The target is the photolyase/cryptochrome alpha/beta domain of deoxyribodipyrimidine photo-lyase from rice (Oryza sativa subsp. japonica): GPVVYWMLRDQRLADNWALLHAAGLAAASASPLAVAFALFPRPFLLSARRRQLGFLLRGLRRLAADAAARHLPFFLFTGGPAEIPALVRRLGASTLVADFSPLRPVREALDAVVGDLRREAPGVAVHQVDAHNV

The starting design is a 65-residue minibinder: MTKEEAKKIVEQVAKEVAEEAKESGNEDLKVEVVYDSEGHAKAMFTNMENKAGREIMEKFVKSNQ

Co-folded model of the target and the binder:
């Protein structure tokens, strides 16, 4: 099944170690790769000010265009953390690669996602990688 | 950001990516939007007309039906 890279922190495809890891897993298993970006509104994450929202929009537009240029399926969605395991199950993914984040709400969201996957799709491998560092 | 702001971002990204694909003549790129019960965009995804991308998108579309 596909490898899903859950991009949470970085809005870039270049110099992204977590993406490189996901791509390696996909290549090794001859599986498709997809990129998913979840916008978690309050109270989950991203208490962005209006100026920051404009920057976010421009970054996401560029990200989507870059993914298209690389022929990578790209999913952008909003909601809570439950959207990630729902996507994983919907796609029949074999692997989820998640960004590492030191922020407590993000870590709690990841724990919830891992818990859901362990219950509902125990065969799905979960890898947590820092996009900035290996 | 609020829930409404997040939905507006999803909608705007979808519009701009679709416009770029049209302007560039990229017939292989498709942009799909999922709407909530109030008619607001809650997800968008791109689909490339290649085997791997098509298979991923077809599974996703089936599970939304």
């Amino acid at each position: 099944g596909p490898v899903v890279y859950w991009m949470l922190r970085d809005q870039r495809l270049a110099d992204n170690w977590a993406l490189l890891h996901a791509a390696g897993l996909a290549a090794a298993s001859a599986s498709p790769l997809a990129v998913a970006f979840a916008l978690f509104p309050r109270p989950f994450l991203l208490s962005a000010r209006r100026r920051q929202l404009g920057f976010l929009l421009r970054g996401l537009r560029r990200l989507a265009a870059d993914a298209a240029a690389r022929h990578l399926p790209f999913f952008l969605f909003t909601g809570g953390p439950a959207e990630i395991p729902a996507l994983v199950r919907r796609l029949g993914a074999s692997t989820l690669v998640a960004d590492f984040s030191p922020l407590r709400p993000v870590r709690e969201a990841l724990d919830a996602v891992v818990g859901d996957l362990r219950r509902e799709a125990p065969g799905v491998a979960v890898h947590q990688v820092d996009a900035h560092n290996v | 950001m609020t829930k409404e702001e997040a939905k507006k971002i999803v909608e705007q990204v979808a519009k701009e990516v679709a416009e770029e694909a049209k302007e560039s003549g990229n017939e292989d790129l498709k942009v799909e939007v999922v709407y909530d019960s109030e008619g607001h965009a809650k997800a968008m995804f791109t689909n490339m007309e290649n085997k791997a991308g098509r298979e991923i998108m077809e599974k996703f579309v089936k599970s939304n039906q």

At the centre of the site is a target strand, F74 to F77, leading into T78. The binder's second strand pairs with this stretch through backbone hydrogen bonds. On one side, the binder's first helix covers target L39, L53, L57, L60 and L76, and binder E16 forms a salt bridge with target R61. On the other, its second helix lies against target P32, F75, L87, R90 and L91.

All structures and effects on binding here are computed, so treat them as plausible estimates rather than measurements.

## Variant 1: M44->L

Adding M44->L to the binder should make binding much weaker. Binder M44 sits in the second strand, pairing its backbone with target L76 and resting against that side chain. With leucine, the binder cannot be placed reliably on the target. A branched side chain may fit less easily than flexible methionine, but there are no new contacts to check this against. The starting design remains the running best.

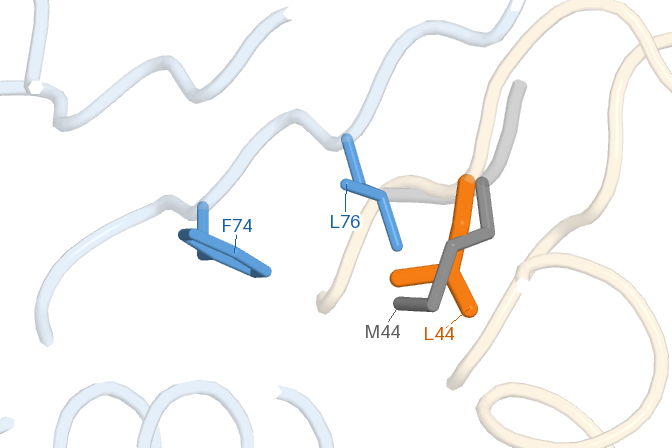
M44->L beside target F74 and L76, with the old side chain gray, the new one orange and target residues blue. Dashes in these pictures mark polar contacts in a single prediction; some don't hold up in repeat predictions, and the text doesn't count them.

## Variant 2: K7->R, H40->N, M44->L

For the variant combining K7->R, H40->N and M44->L, predicted binding is far better. Binder H40 has no stable partner, whereas N40, in the loop before the second strand, lies against target T78 and G79. Binder position 7 only grazes target T78 with either side chain.

The strand pairing also shifts. Binder L44 leaves target L76 for P73 and F75, and the backbone bond to target T78 passes from binder K42 to A41. Since M44->L alone does badly, its effect appears to depend on its companions, perhaps through the altered loop. All three mutations are carried forward.

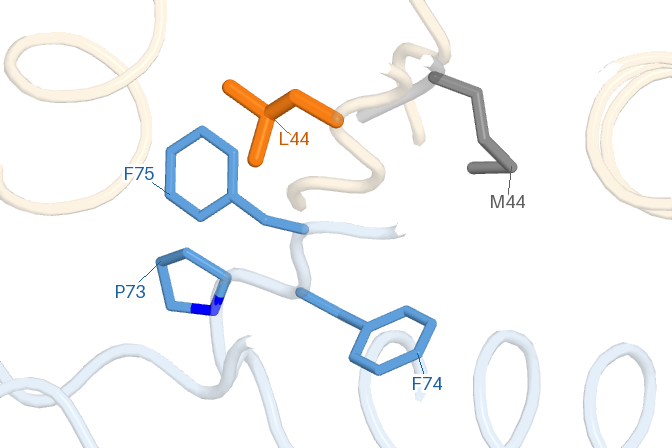
M44->L near target P73, F74 and F75, with the old binder laid onto the new pose.

## Variant 3: I9->F

Once I9->F is made, the binder is expected to grip the target more loosely than the running best does. In the first helix, binder I9 touches target L39, while the larger phenylalanine reaches L57, L60 and R61 instead. Binder M1 loses target L39 and L53, and binder Q12 loses target L57. The ring may be disturbing its neighbours to reach a patch that binder V13 already covers. I9 stays.

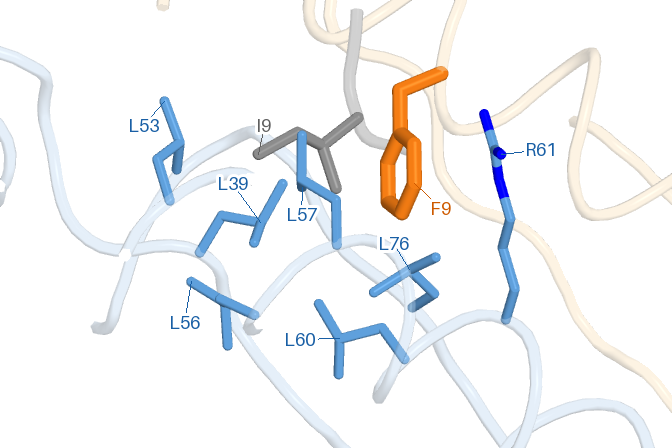
I9->F among target L39, L53, L57, L60 and R61.

## Variant 4: M1->L, R7->L, T46->K

Relative to the running best, M1->L, R7->L and T46->K weaken the predicted association. Binder M1 nestles against target L39 and L53 and bonds to the backbone of R42; leucine trades these for target P43. In the second strand, binder T46 touches target P73, but lysine finds no lasting partner. Binder position 7 still only brushes target T78. Either loss of packing could account for the result, and none of the mutations is kept.

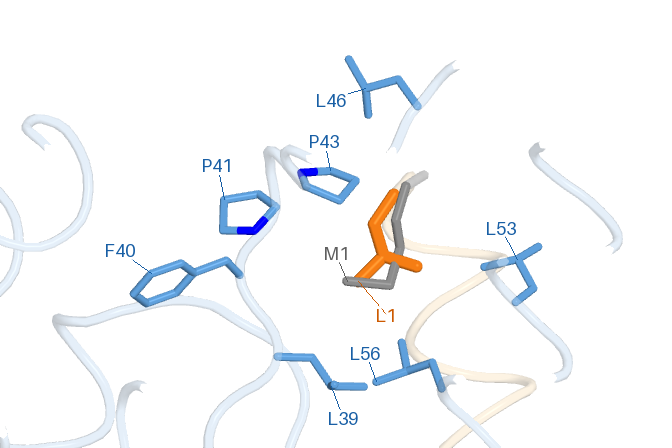
M1->L near target L39, P41, P43 and L53.

## Variant 5: V33->I, N40->F, N47->L

Here the binder carries V33->I, N40->F and N47->L, and is predicted to bind far less well than the running best. Binder position 33, in the first strand, stays off the target, and F40 meets target T78 and G79 as asparagine does. Binder L47 still touches target H71, but its hydrocarbon side chain cannot keep the hydrogen bond from N47. These modest changes do not fully explain so large a drop. The set is discarded.

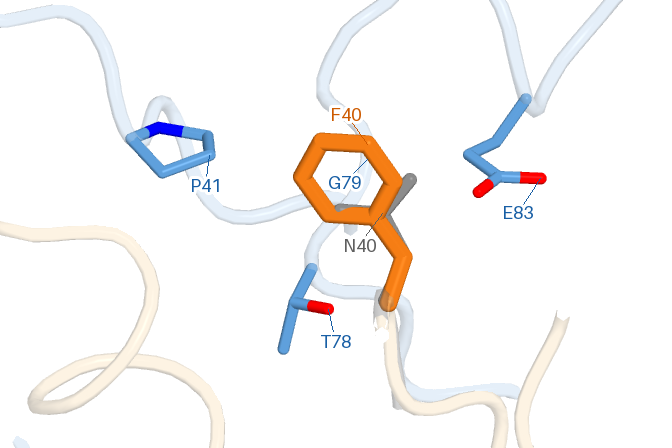
N40->F beside target P41, T78, G79 and E83.

## Variant 6: V13->L, K22->E

Adding V13->L and K22->E, both in the first helix, should make binding much weaker. Binder V13 fits among target L57, L60, R61 and L76. Leucine loses L76 despite being larger, and the backbone bond from binder A41 to target T78 disappears. Extra bulk may be lifting the binder, although the charge reversal at position 22, away from the interface, could also matter. Neither is retained.

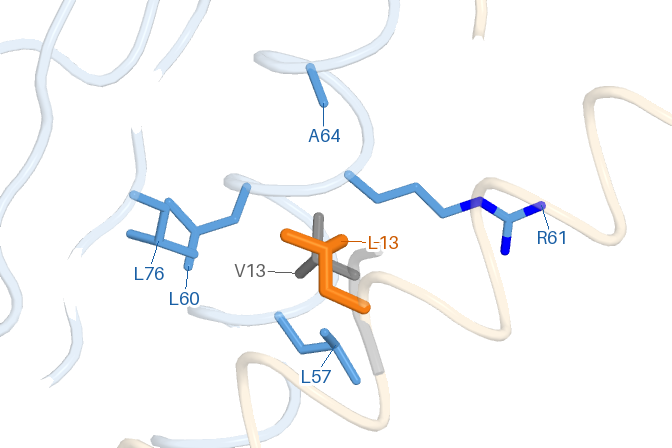
V13->L among target L57, L60, R61, A64 and L76.

## Variant 7: K3->M

For the K3->M variant, the modelled interface binds worse. Binder K3, early in the first helix, rests on target P41, which methionine hardly reaches. Binder M1 also loses target L53, and contacts gained elsewhere apparently do not compensate. Lysine's long carbon chain can already pack against proline, so a more hydrophobic residue need not help. K3 stays.

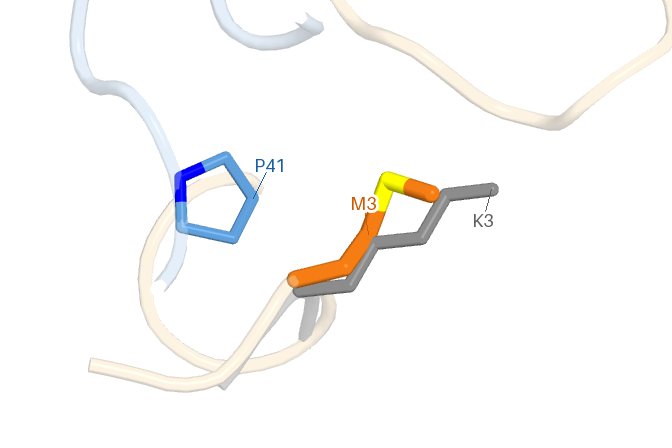
K3->M beside target P41.

## Variant 8: A6->L, A52->V

Once A6->L and A52->V are made, the binder should grip far more loosely, and no dependable bound arrangement emerges. In the running best, A6 in the first helix faces target T78, and A52 in the second faces target P32. Alanine lets a helix approach closely, so one or both replacements may be too bulky. Both alanines remain.

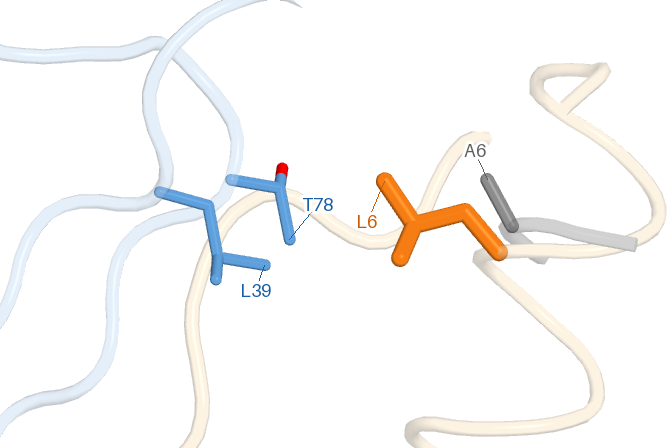
A6->L near target L39 and T78, with the old binder laid onto the new pose.

## Variant 9: L29->W, L44->M, F60->V

Relative to the running best, L29->W, L44->M and F60->V weaken the computed association. In the first strand, binder W29 extends the contact with target A68 to A65 and A69. Binder M44 pairs with target L76 again, while binder A41 loses its bonding to target T78. In the second helix, valine gives up the aromatic contact of binder F60 with target F75 and only skims R90. Losing that ring is a plausible cost, though it is not tested alone. The running best is unchanged.

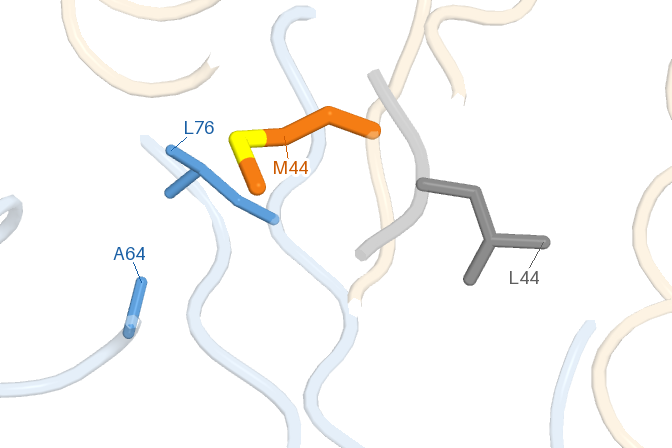
L44->M near target A64 and L76, with the old binder laid onto the new pose.

## Variant 10: N47->R, M57->L

This binder carries N47->R and M57->L, and outperforms the running best in predicted binding. In the second strand, binder N47 hydrogen-bonds to target H71, whereas arginine lies against target P73, whose ring suits a long side chain. Position 57, in the binder's second helix, has no persistent target contact either way.

The strand also regains its starting pairing, with binder K42, L44 and T46 bonded to target T78, L76 and F74 respectively. The gain could come from the arginine or from L57 adjusting the binder's own packing. Both are carried forward.

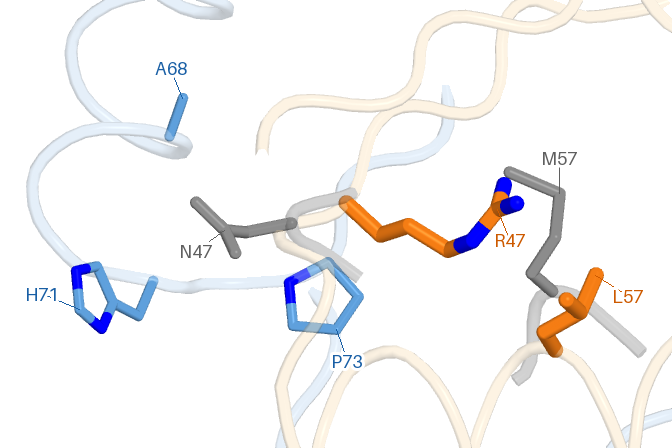
N47->R and M57->L with target A68, H71 and P73.

## Variant 11: L29->S, K42->V, L44->M

Adding L29->S, K42->V and L44->M should make binding much weaker. Locally, little looks amiss: binder S29 adds a hydrogen bond to the backbone of target A68, binder V42 keeps the bonds to target T78, and binder M44 touches target F74 as well as L76. Elsewhere, binder V13 loses target L57 and binder M48 loses target A68. Thinner hydrophobic packing may outweigh the new bond. None of these is kept.

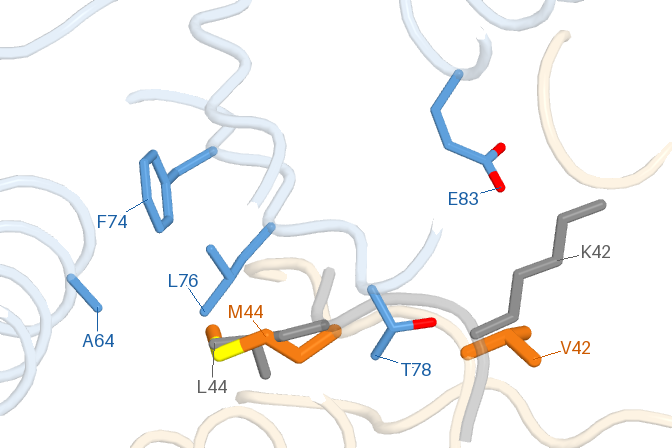
K42->V and L44->M with target A64, F74, L76, T78 and E83.

## Variant 12: R7->K, L44->M, N64->L

For the variant with R7->K, L44->M and N64->L, predicted binding is far worse. Binder K7 makes fuller contact with target T78, and binder M44 keeps the pairing with target L76. Near the binder's C-terminus, leucine cannot supply the hydrogen bond that N64 makes to target R90, and binder F60 loses its backbone bond to that arginine too. This polar edge may matter, but L44->M also recurs from variants 9 and 11, so the cause is unresolved. The set is dropped.

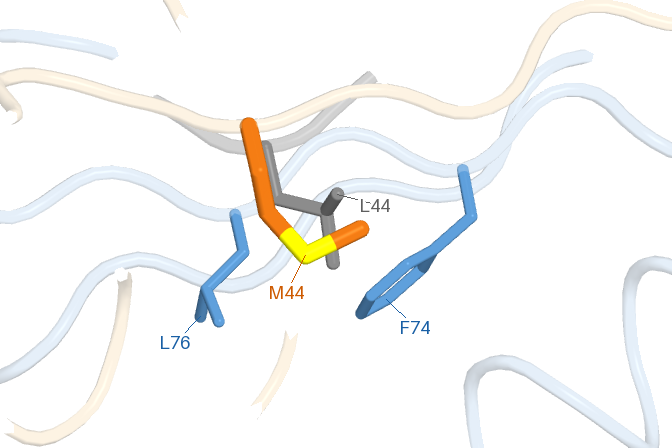
L44->M beside target F74 and L76.

## Variant 13: V13->F, T46->I

Once V13->F and T46->I are made, the expected grip is far looser, and the binder has no trustworthy placement. In the running best, binder V13 sits against target L57 and L60, and binder T46 pairs with the backbone of target F74. Crowding at position 13 would agree with variant 6, although neither variant isolates it. Neither mutation is kept.

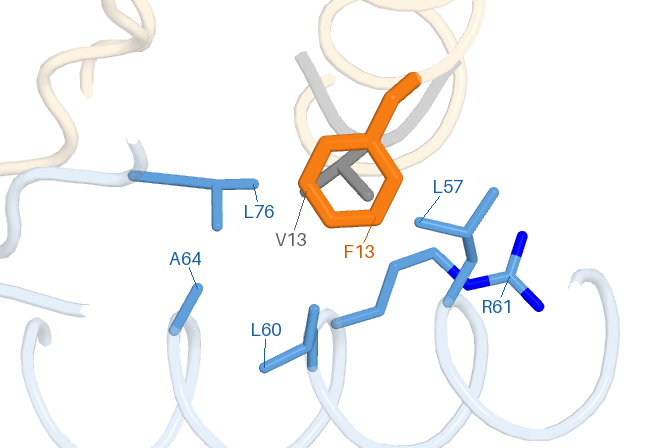
V13->F among target L57, L60, R61, A64 and L76.

## Variant 14: E49->N

Relative to the running best, E49->N slightly strengthens the predicted association. Position 49 lies in the loop after the binder's second strand, and neither side chain holds the target. Binder M1 regains target L53, while binder N50 loses its hydrogen bond to target H71. Removing a charge may act indirectly, but the contacts give no clear reason. The mutation is carried forward.

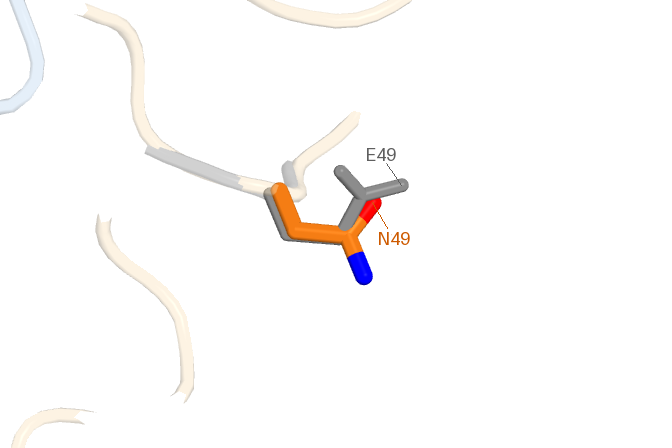
E49->N, with no target residue close enough to draw.

## Variant 15: K8->E

Here the binder carries K8->E and roughly matches the running best in predicted binding. Neither residue at this first-helix position engages the target, which may be why reversing the charge is tolerated. Elsewhere, binder K42 gains a salt bridge with target E83 and binder M1 trades target L53 for L45, with no evident net benefit. K8 stays.

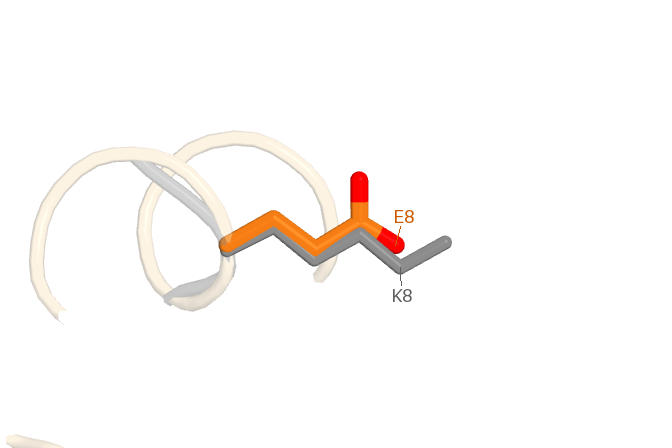
K8->E, with no target residue near enough to appear.

## What this target wants

The overall best design is variant 14: MTKEEARKIVEQVAKEVAEEAKESGNEDLKVEVVYDSEGNAKALFTRMNNKAGREILEKFVKSNQ

It carries K7->R, H40->N, M44->L, N47->R, E49->N and M57->L. Its interface is confidently modelled, and it is predicted to bind far better than the start.

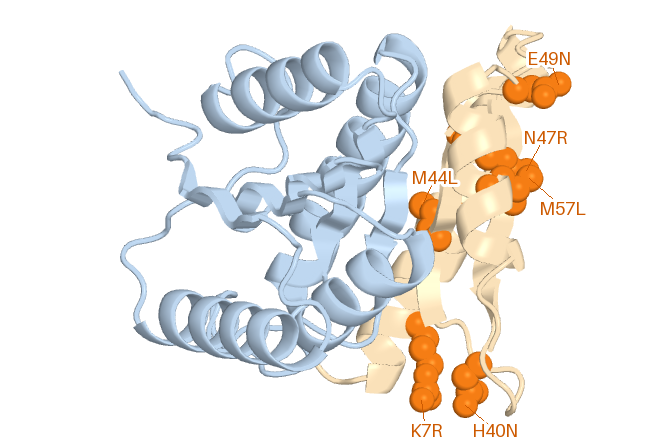
The whole final complex, with the target pale blue, the binder pale orange and side chains that differ from the start as orange spheres.

The predictions favor a binder strand whose positions 42, 44 and 46 pair with the backbone of target T78, L76 and F74, with aromatic F45 against target F75 and long R47 against target P73. Leucine at binder position 44 is favored when introduced with R7 and N40, but not alone.

Along the target's leucine-rich face, they favor flexible M1, small A6 and compact hydrophobic V10 and V13 on the binder, with acidic E16 meeting target R61. On the other side, hydrophobic I56 and aromatic F60 of the binder cover target F75 and L91, while binder L29 covers target A68 at the edge of the site.

The predictions disfavor phenylalanine at binder position 9 and methionine at 3. More tentatively, because these mutations come in groups, they argue against enlarging binder positions 6, 13 or 52, shrinking 29 or 60, or making polar 40, 47 or 64 hydrophobic.